# Fitting an antibody to a PepSY domain protein

The target is a PepSY domain-containing protein from Alphaproteobacteria, and the binder is an antibody Fv with heavy and light variable domains.

Target sequence: MSTAVFGLFSSFGGLVANAQTSDVEDVKNLLAAQVRDQGHTCDEPQSATKEENLSKPDEEVWDLECEDATYRVKLVPDMAAEIEKIE

Starting antibody: VH: EVQLVESGGGLVKPGGSLRLSCAASGFNLGFHLIHWVRQAPGKGLEWVSSIFGISGYIYYADSVKGRFTISRDNSGNSLFLQMNSLRVEDTAVYYCARIGGGSPNDDSGSGFKNWGQGTLVTVSS VL: QSVLTQTPSASGTPGQRVTISCSGSRSNIGSDDVYWFQQFPGAAPQLLIYRNNNRPSGVPARFSGSKSDTSASLAISGLRSEDEAHYYCAAWVSSSRSLVFGGGTKVTVL

The predicted pose of the binder on its target:
Amino acid sequence: MSTAVFGLFSSFGGLVANAQTSDVEDVKNLLAAQVRDQGHTCDEPQSATKEENLSKPDEEVWDLECEDATYRVKLVPDMAAEIEKIE
Amino acid sequence: EVQLVESGGGLVKPGGSLRLSCAASGFNLGFHLIHWVRQAPGKGLEWVSSIFGISGYIYYADSVKGRFTISRDNSGNSLFLQMNSLRVEDTAVYYCARIGGGSPNDDSGSGFKNWGQGTLVTVSS
Amino acid sequence: QSVLTQTPSASGTPGQRVTISCSGSRSNIGSDDVYWFQQFPGAAPQLLIYRNNNRPSGVPARFSGSKSDTSASLAISGLRSEDEAHYYCAAWVSSSRSLVFGGGTKVTVL
């Protein structure tokens, strides 16, 4: 099953990515795993939200709400995700 | 132990089609910018296509637009390149690649492998 | 032609310092990070330098990268016979959403 989250289908690429319904739970769990792998706690992930206003075709931003804190995860090309703890 | 393994190369006549696969292990494809890069015999490296991020933003080189389609299966952690209307100049070793090393925390922190071993595509009458 | 221009060859004797240049423009090297790859005959390229001047774990300290204005350089100090390979510079160009490469430099150890 291909996972494609909704978001910007950039005019740059010209082709539509494989759209994937559904798996906000999968994105939540992927983000939590990444946040933990990069040294943060993230007790009990609750939700994941794409921050459309902060996202660009080559800078994708998600907020992961955990029981202990909310983490802002920025994906950029060729770098590890940038993770910022926010309230 | 990050690995990328390409497959699906072969001999095909001009105008034909071929589908390449890239199986990734040791990291999640959905978090990275992943490329198809090709190298014609005796030549340098040439970018073909890329896919980026959880949303799957897609980019193509002008030389392949309309003929090649990149796609990704996140559950199988695999990347694909569907190549249609193949031409002799598409003859090359095709690599899937992640060019950046990232921070040690995102990847193993060793000189982790960012390129597969390649798969040869030969387009010839 | 490759978007980034590299000298096609460089040579030195063991122990010497060899420098490889990679020339671009304001729209690529002037704005985006540079990567270097080492490729031995018959093998896939391997990451040597990332984000201009960083070495991945396992890459010897005698390899160093630098960037100034629209040019990048790879230096090999203390050249060894095992350094004989092709070297490529590259950049992900955010403005055009494309990956660009140099034409490659063959390093020969005399």
């Amino acid at each position: 099953m291909s996972t494609a989250v909704f978001g910007l289908f950039s005019s740059f690429g010209g082709l539509v990515a494989n759209a994937q319904t559904s798996d906000v739970e999968d994105v939540k769990n992927l983000l939590a795993a990444q946040v933990r792998d990069q040294g943060h706690t993230c007790d009990e992930p609750q939700s994941a939200t794409k921050e459309e206003n902060l996202s660009k075709p080559d800078e994708e931003v998600w907020d992961l709400e955990c029981e202990d804190a909310t983490y802002r995860v920025k994906l950029v090309p060729d770098m590890a995700a940038e993770i910022e703890k926010i309230e | 132990e990050v690995q990328l393994v390409e497959s699906g190369g072969g001999l095909v006549k001009p105008g034909g089609s071929l589908r390449l696969s890239c199986a990734a292990s040791g990291f999640n494809l959905g978090f990275h910018l992943i490329h198809w890069v090709r190298q014609a015999p005796g030549k340098g490296l040439e970018w073909v296509s890329s896919i980026f991020g959880i949303s799957g933003y897609i980019y193509y080189a002008d030389s392949v637009k309309g003929r090649f389609t990149i796609s990704r299966d996140n559950s199988g952690n695999s990347l694909f390149l569907q190549m249609n209307s193949l031409r002799v100049e598409d003859t090359a070793v095709y690599y899937c690649a992640r060019i950046g090393g990232g921070s040690p925390n995102d990847d193993s922190g060793s000189g982790f492998k960012n390129w597969g071993q390649g798969t040869l595509v030969t387009v010839s009458s | 032609q490759s978007v980034l221009t590299q000298t096609p060859s460089a040579s030195g004797t063991p122990g010497q310092r060899v420098t490889i240049s990679c020339s671009g423009s304001r729209s690529n090297i002037g704005s985006d990070d540079v990567y270097w790859f080492q490729q031995f005959p018959g093998a896939a390229p391997q990451l040597l330098i990332y984000r201009n001047n960083n070495r991945p774990s396992g890459v010897p300290a005698r390899f160093s990268g630098s960037k100034s204005d629209t040019s990048a350089s790879l230096a090999i100090s203390g050249l060894r016979s095992e350094d004989e390979a092709h070297y490529y510079c590259a950049a992900w160009v955010s403005s055009s959403r494309s990956l660009v490469f140099g034409g490659g430099t063959k390093v020969t150890v005399l």

The site on the target spans a helical face from Val27 to Gln38, strand residues including Lys50, Glu60 and Leu75, and two loops around Pro57 and Pro77. Numbering runs sequentially along each chain, without any antibody scheme.

All structures and binding changes here are computed predictions, not measurements. Each design mutates the best one so far, the incumbent, and is compared with it.

## 1. Heavy I54S and N105Q

Would I regret ordering I54S with N105Q?

Prediction: Probably; binding gets far worse. Heavy Ile54 nestles against target Val27, Leu31, Trp62 and Leu75, while heavy Asn105 only grazes the helix. The mutant has no reliable pose, so lost hydrophobic packing is only a plausible explanation. The starting antibody stays.

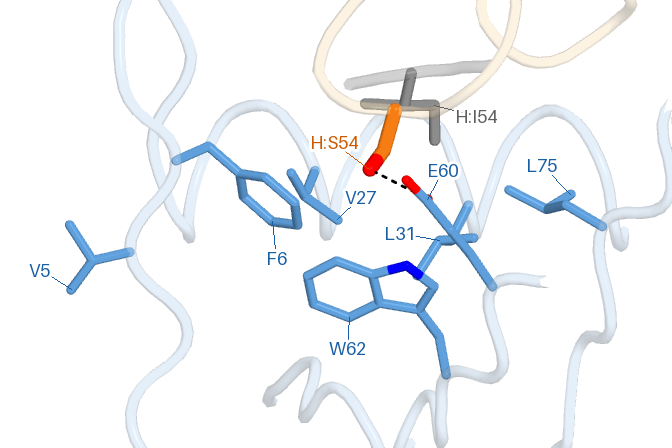
Heavy I54S, with the old side chain gray, the new one orange and target residues, including Val27, Leu31, Trp62 and Leu75, blue. Here and below, any dashes link polar atoms that lie close in one sampled model; a bond that most other predictions lack is treated as absent in the text.

## 2. Heavy F52L and Y57F

Do F52L and Y57F impair binding?

Prediction: Yes, binding is impaired. Heavy Phe52 bridges both target loops, and heavy Tyr57 hydrogen-bonds to target Lys50. The mutations remove a ring from one and a hydroxyl from the other. Either loss could matter, but the new pose is uncertain. Neither mutation is kept.

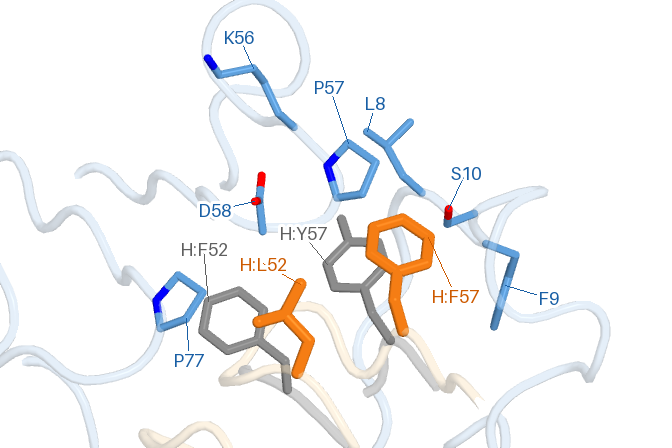
Heavy F52L and Y57F, laid onto the incumbent's pose near target Pro57, Asp58 and Pro77.

## 3. Heavy G30A

Is it true that G30A leaves binding unaffected?

Prediction: No, binding rises sharply. Like the glycine before it, heavy Ala30 just brushes target Leu75. Elsewhere, light Arg51 gains packing against target Asp78. These contacts hardly explain so large a gain; alanine may steady the binder's loop. This design becomes the incumbent.

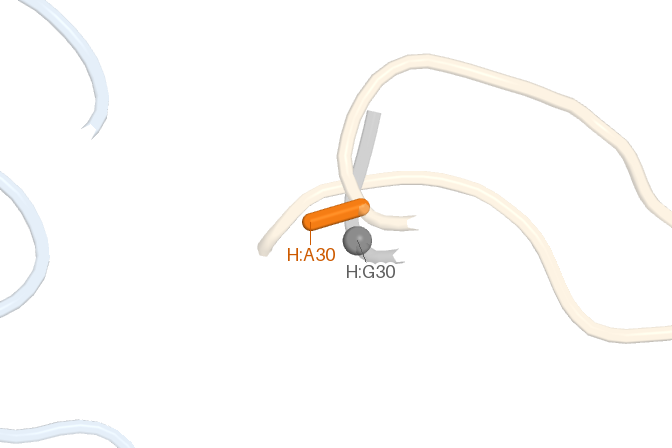
Heavy G30A, with no target residue near enough to draw.

## 4. Heavy F31R

What is the binding outcome of F31R?

Prediction: A large reduction. Heavy Phe31 lies against target Leu30, Leu31, Gln34 and Leu75. This mostly greasy patch probably suits a charged arginine poorly, although the mutant cannot be placed with confidence. The incumbent stands.

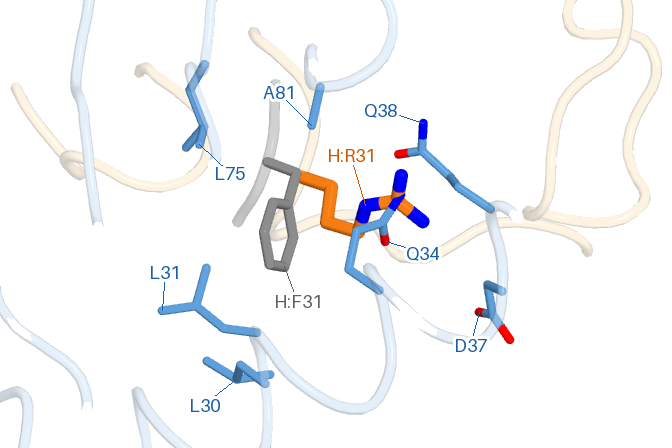
Heavy F31R, laid onto the incumbent's pose beside target Leu30, Leu31, Gln34 and Leu75.

## 5. Heavy Y57V and G100S

If Y57V and G100S were made, would binding suffer?

Prediction: Yes, severely. Heavy Tyr57 rests on target Pro57 and bonds to Lys50, which a valine side chain cannot do. Heavy Gly100 skims target Asp78, where serine might be crowded. With no dependable pose, the cause stays open. Both mutations are dropped.

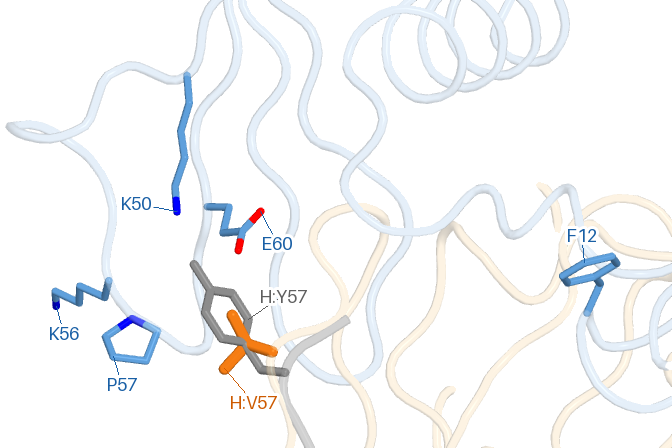
Heavy Y57V with target Lys50, Pro57 and Glu60.

## 6. Heavy S55N and I58F

Where does S55N with I58F belong: stronger binder, weaker binder or no change?

Prediction: Weaker binder. Heavy Ser55 hydrogen-bonds to target Lys50 and Glu60. Asparagine trades these for a backbone bond to target Gln20, probably a poor exchange. Heavy position 58 goes from no steady contact to faint ones, and heavy Tyr59 loses its bond to the target's Pro57 backbone. Design 3 remains the incumbent.

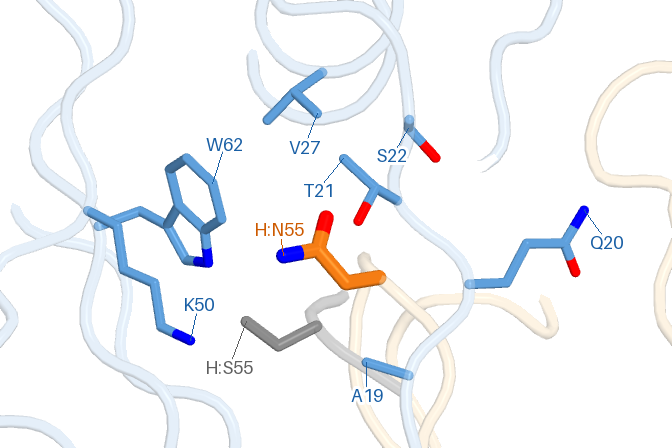
Heavy S55N with target Gln20, Lys50 and Trp62.

## 7. Heavy F31L and G101P

Would I regret ordering F31L with G101P?

Prediction: No, binding improves. Heavy Leu31 keeps phenylalanine's contacts with target Leu30, Gln34 and Leu75. Where heavy Gly101 scarcely reaches the target, proline packs against Met79 and makes a backbone hydrogen bond with Ala80.

The pose shifts, and target Asp78 exchanges its light-chain neighbours, including the like-charged Asp33, for a hydrogen bond with heavy His35 and packing with heavy Ile99. A stiffer loop and less repulsion may both help, though neither mutation is tested alone. Both carry forward.

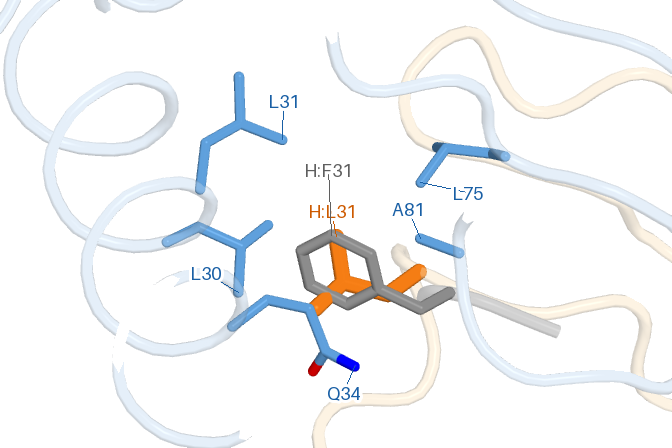
Heavy F31L with target Leu30, Leu31, Gln34 and Leu75.

## 8. Heavy H35F and I54N

Do H35F and I54N impair binding?

Prediction: Yes, greatly. Phenylalanine cannot make the bond from heavy His35 to target Asp78, and asparagine is a polar substitute for heavy Ile54 on its hydrophobic patch. The antibody adopts a different pose, with heavy Phe35 on target Pro57 and heavy Asn54 on target Asp23, suggesting that its anchors are gone. Design 7 stays.

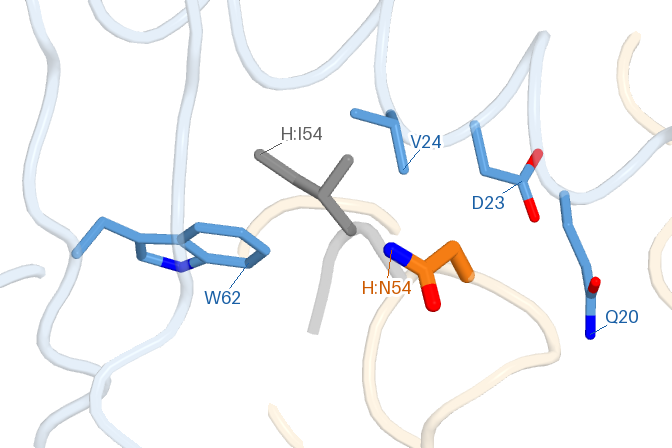
Heavy I54N near target Gln20, Asp23 and Trp62, with the old binder laid onto the new pose.

## 9. Heavy Y59F and S103L

Is it true that Y59F and S103L leave binding unaffected?

Prediction: No, binding rises. Heavy Phe59 packs against target Pro57, replacing tyrosine's hydrogen bond to that backbone. Heavy Leu103 settles against target Asp37, where serine makes only glancing contact. Light Trp92 also gains packing with target Asp58, while heavy Leu31 leaves target Leu75. Closer packing may outweigh the lost bond, but the credit belongs to the pair. This is the new incumbent.

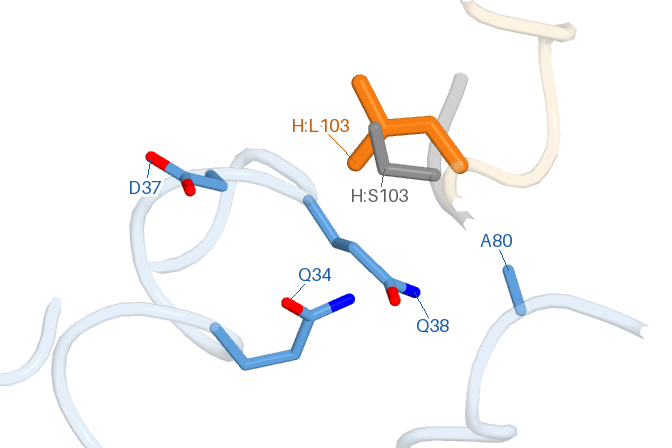
Heavy S103L with target Gln34, Asp37, Gln38 and Ala80.

## 10. Heavy A30T and L33N

What is the binding outcome of A30T with L33N?

Prediction: A large reduction. Heavy Thr30 presses on target Leu30, and heavy Asn33 swaps leucine's packing on target Pro77 for hydrogen bonds to the Val76 and Pro77 backbone. The pose shifts, separating heavy His35 from target Asp78 and heavy Phe52 from target Pro57. The new bonds apparently fail to repay these losses, and the incumbent holds.

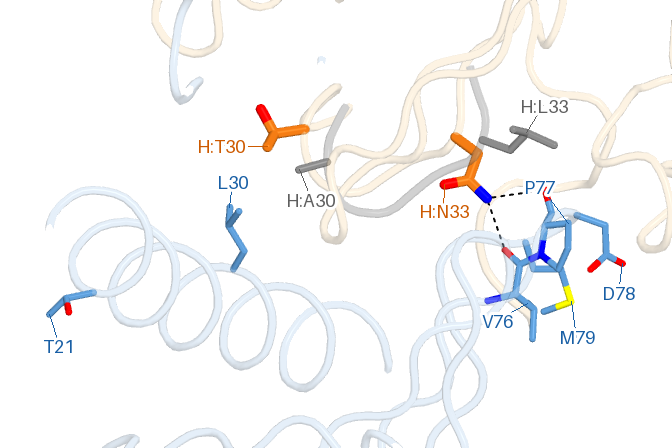
Heavy L33N and A30T with target Leu30, Val76 and Pro77.

## 11. Heavy A30V and L31I

If A30V and L31I were made, would binding suffer?

Prediction: Yes, it would. Heavy Val30 gains packing with target Leu30, and heavy Ile31 adds target Leu75 to leucine's contacts. However, heavy Gly102 loses its backbone bond to target Gln34, heavy Leu103 leaves target Asp37, and heavy Phe52 leaves target Glu60. Branching close to the backbone may disturb the wider fit. Neither mutation is kept.

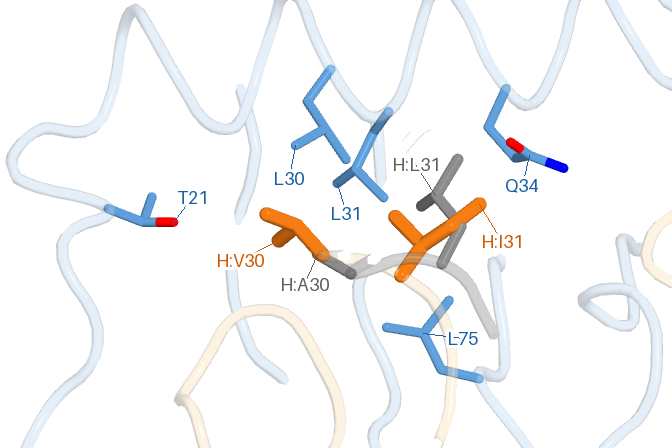
Heavy L31I and A30V with target Leu30, Gln34 and Leu75.

## 12. Heavy F52Y and L103T

Where does F52Y with L103T belong: stronger binder, weaker binder or no change?

Prediction: Much weaker binder. Heavy Tyr52 retains most of phenylalanine's packing and adds hydrogen bonds to the target backbone at Glu59, Glu60 and Leu75. Heavy Thr103 contacts target Gln38 instead of Asp37, and heavy Ile54 loses target Leu30. The contacts do not explain a drop this large, though burying a hydroxyl can be costly. Design 9 stays.

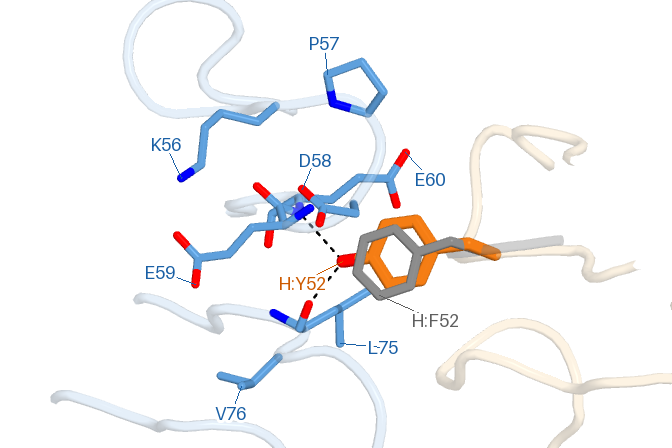
Heavy F52Y with target Pro57, Glu59, Glu60 and Leu75.

## 13. Heavy G53W

Would I regret ordering G53W?

Prediction: Probably; binding gets far worse. Heavy Gly53 lies just within reach of target Glu60 and Leu75. Tryptophan packs against both and the adjoining loops, but the pose shifts. Heavy Leu31, His35 and Phe52 lose target Leu30, Asp78 and Pro57, respectively. The bulky ring seems to displace its neighbours, and glycine is retained.

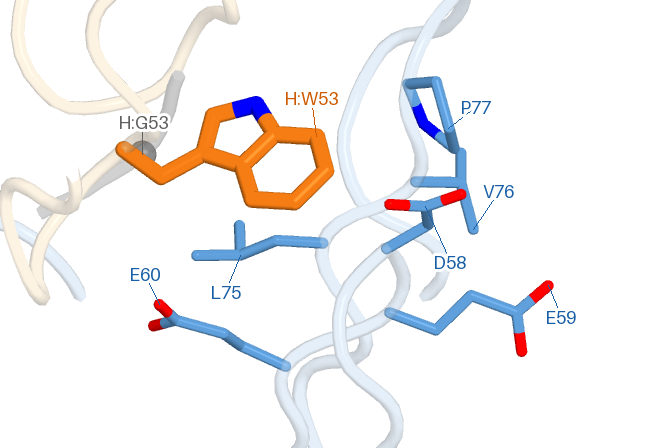
Heavy G53W with target Asp58, Glu60, Leu75 and Pro77.

## 14. Heavy P104A and light S94H

Do heavy P104A and light S94H impair binding?

Prediction: Yes, binding is impaired. Heavy Pro104 sits against target Gln38 and Ala80, which alanine only brushes. Light His94 keeps serine's hydrogen bond to target Asp58 and adds packing with Pro77, while heavy Phe52 loses target Glu60. Losing proline's shape is a plausible cause, though it is not isolated. The incumbent is unchanged.

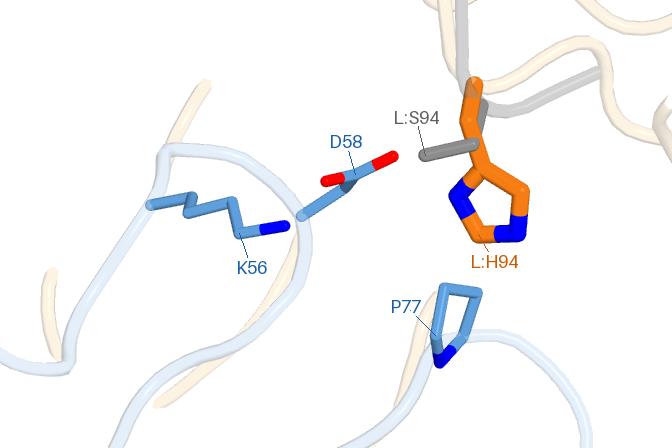
Light S94H with target Lys56, Asp58 and Pro77.

## 15. Heavy Y57F and F59Y

Is it true that Y57F and F59Y leave binding unaffected?

Prediction: No, binding drops steeply. Heavy Phe57 still rests on target Pro57 but cannot bond to Lys50. Heavy Tyr59 regains its bond to the target's Pro57 backbone, while light Trp92 loses packing with target Asp58. The hydroxyl appears more useful at heavy position 57 than at 59. Both mutations are discarded.

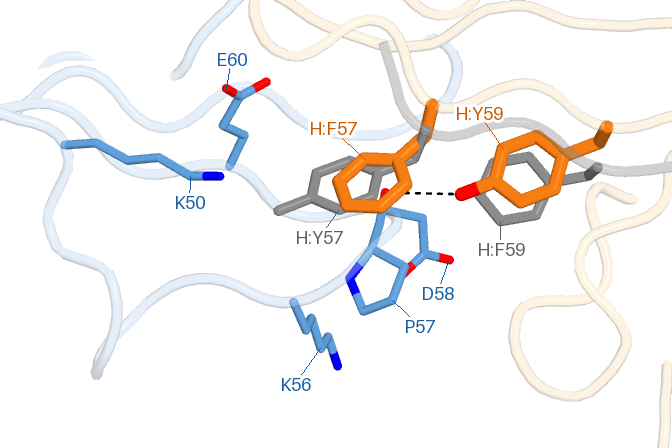
Heavy Y57F and F59Y with target Lys50, Pro57 and Asp58.

## What this target wants

Design 9 is the best overall, with far better predicted binding than the start and a confidently modelled interface. It carries heavy G30A, F31L, Y59F, G101P and S103L.

Final antibody: VH: EVQLVESGGGLVKPGGSLRLSCAASGFNLALHLIHWVRQAPGKGLEWVSSIFGISGYIFYADSVKGRFTISRDNSGNSLFLQMNSLRVEDTAVYYCARIGPGLPNDDSGSGFKNWGQGTLVTVSS VL: QSVLTQTPSASGTPGQRVTISCSGSRSNIGSDDVYWFQQFPGAAPQLLIYRNNNRPSGVPARFSGSKSDTSASLAISGLRSEDEAHYYCAAWVSSSRSLVFGGGTKVTVL

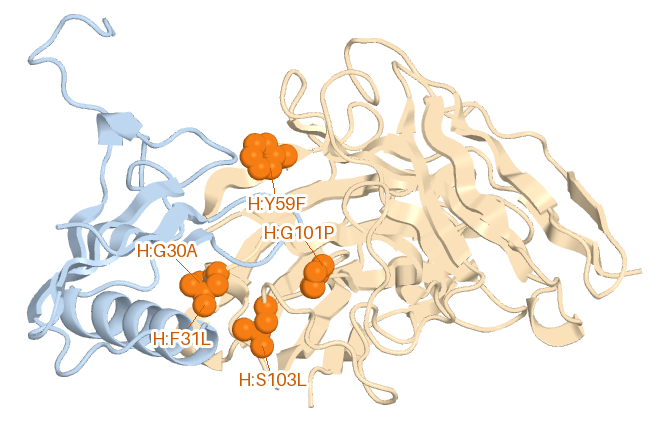
The final complex, with the target pale blue, the binder pale orange and side chains that differ from the start as orange spheres.

The predictions favor a hydrophobic centre: heavy Leu31 and Ile54 on the target's leucine-rich face, heavy Phe52 between its loops, and heavy Leu33 and Phe59 against target Pro77 and Pro57, respectively. Heavy Pro101, Leu103 and Pro104 extend the packing to target Met79, Asp37, Gln38 and Ala80.

Around that centre, they favor hydrogen-bonding partners for the target's charges: heavy Ser55 and Tyr57 for Lys50, heavy Ser55 for Glu60, heavy His35 for Asp78, and light Trp92 and Ser94 for Asp58. Most of these preferences rest on paired mutations or on contacts alone.

The single mutations give the clearest advice for the heavy chain: alanine over glycine at 30, no arginine at 31 and no tryptophan at 53. More tentatively, the predictions disfavor polar replacements at heavy 33, 52 and 54, and any extra local contact that costs established ones elsewhere.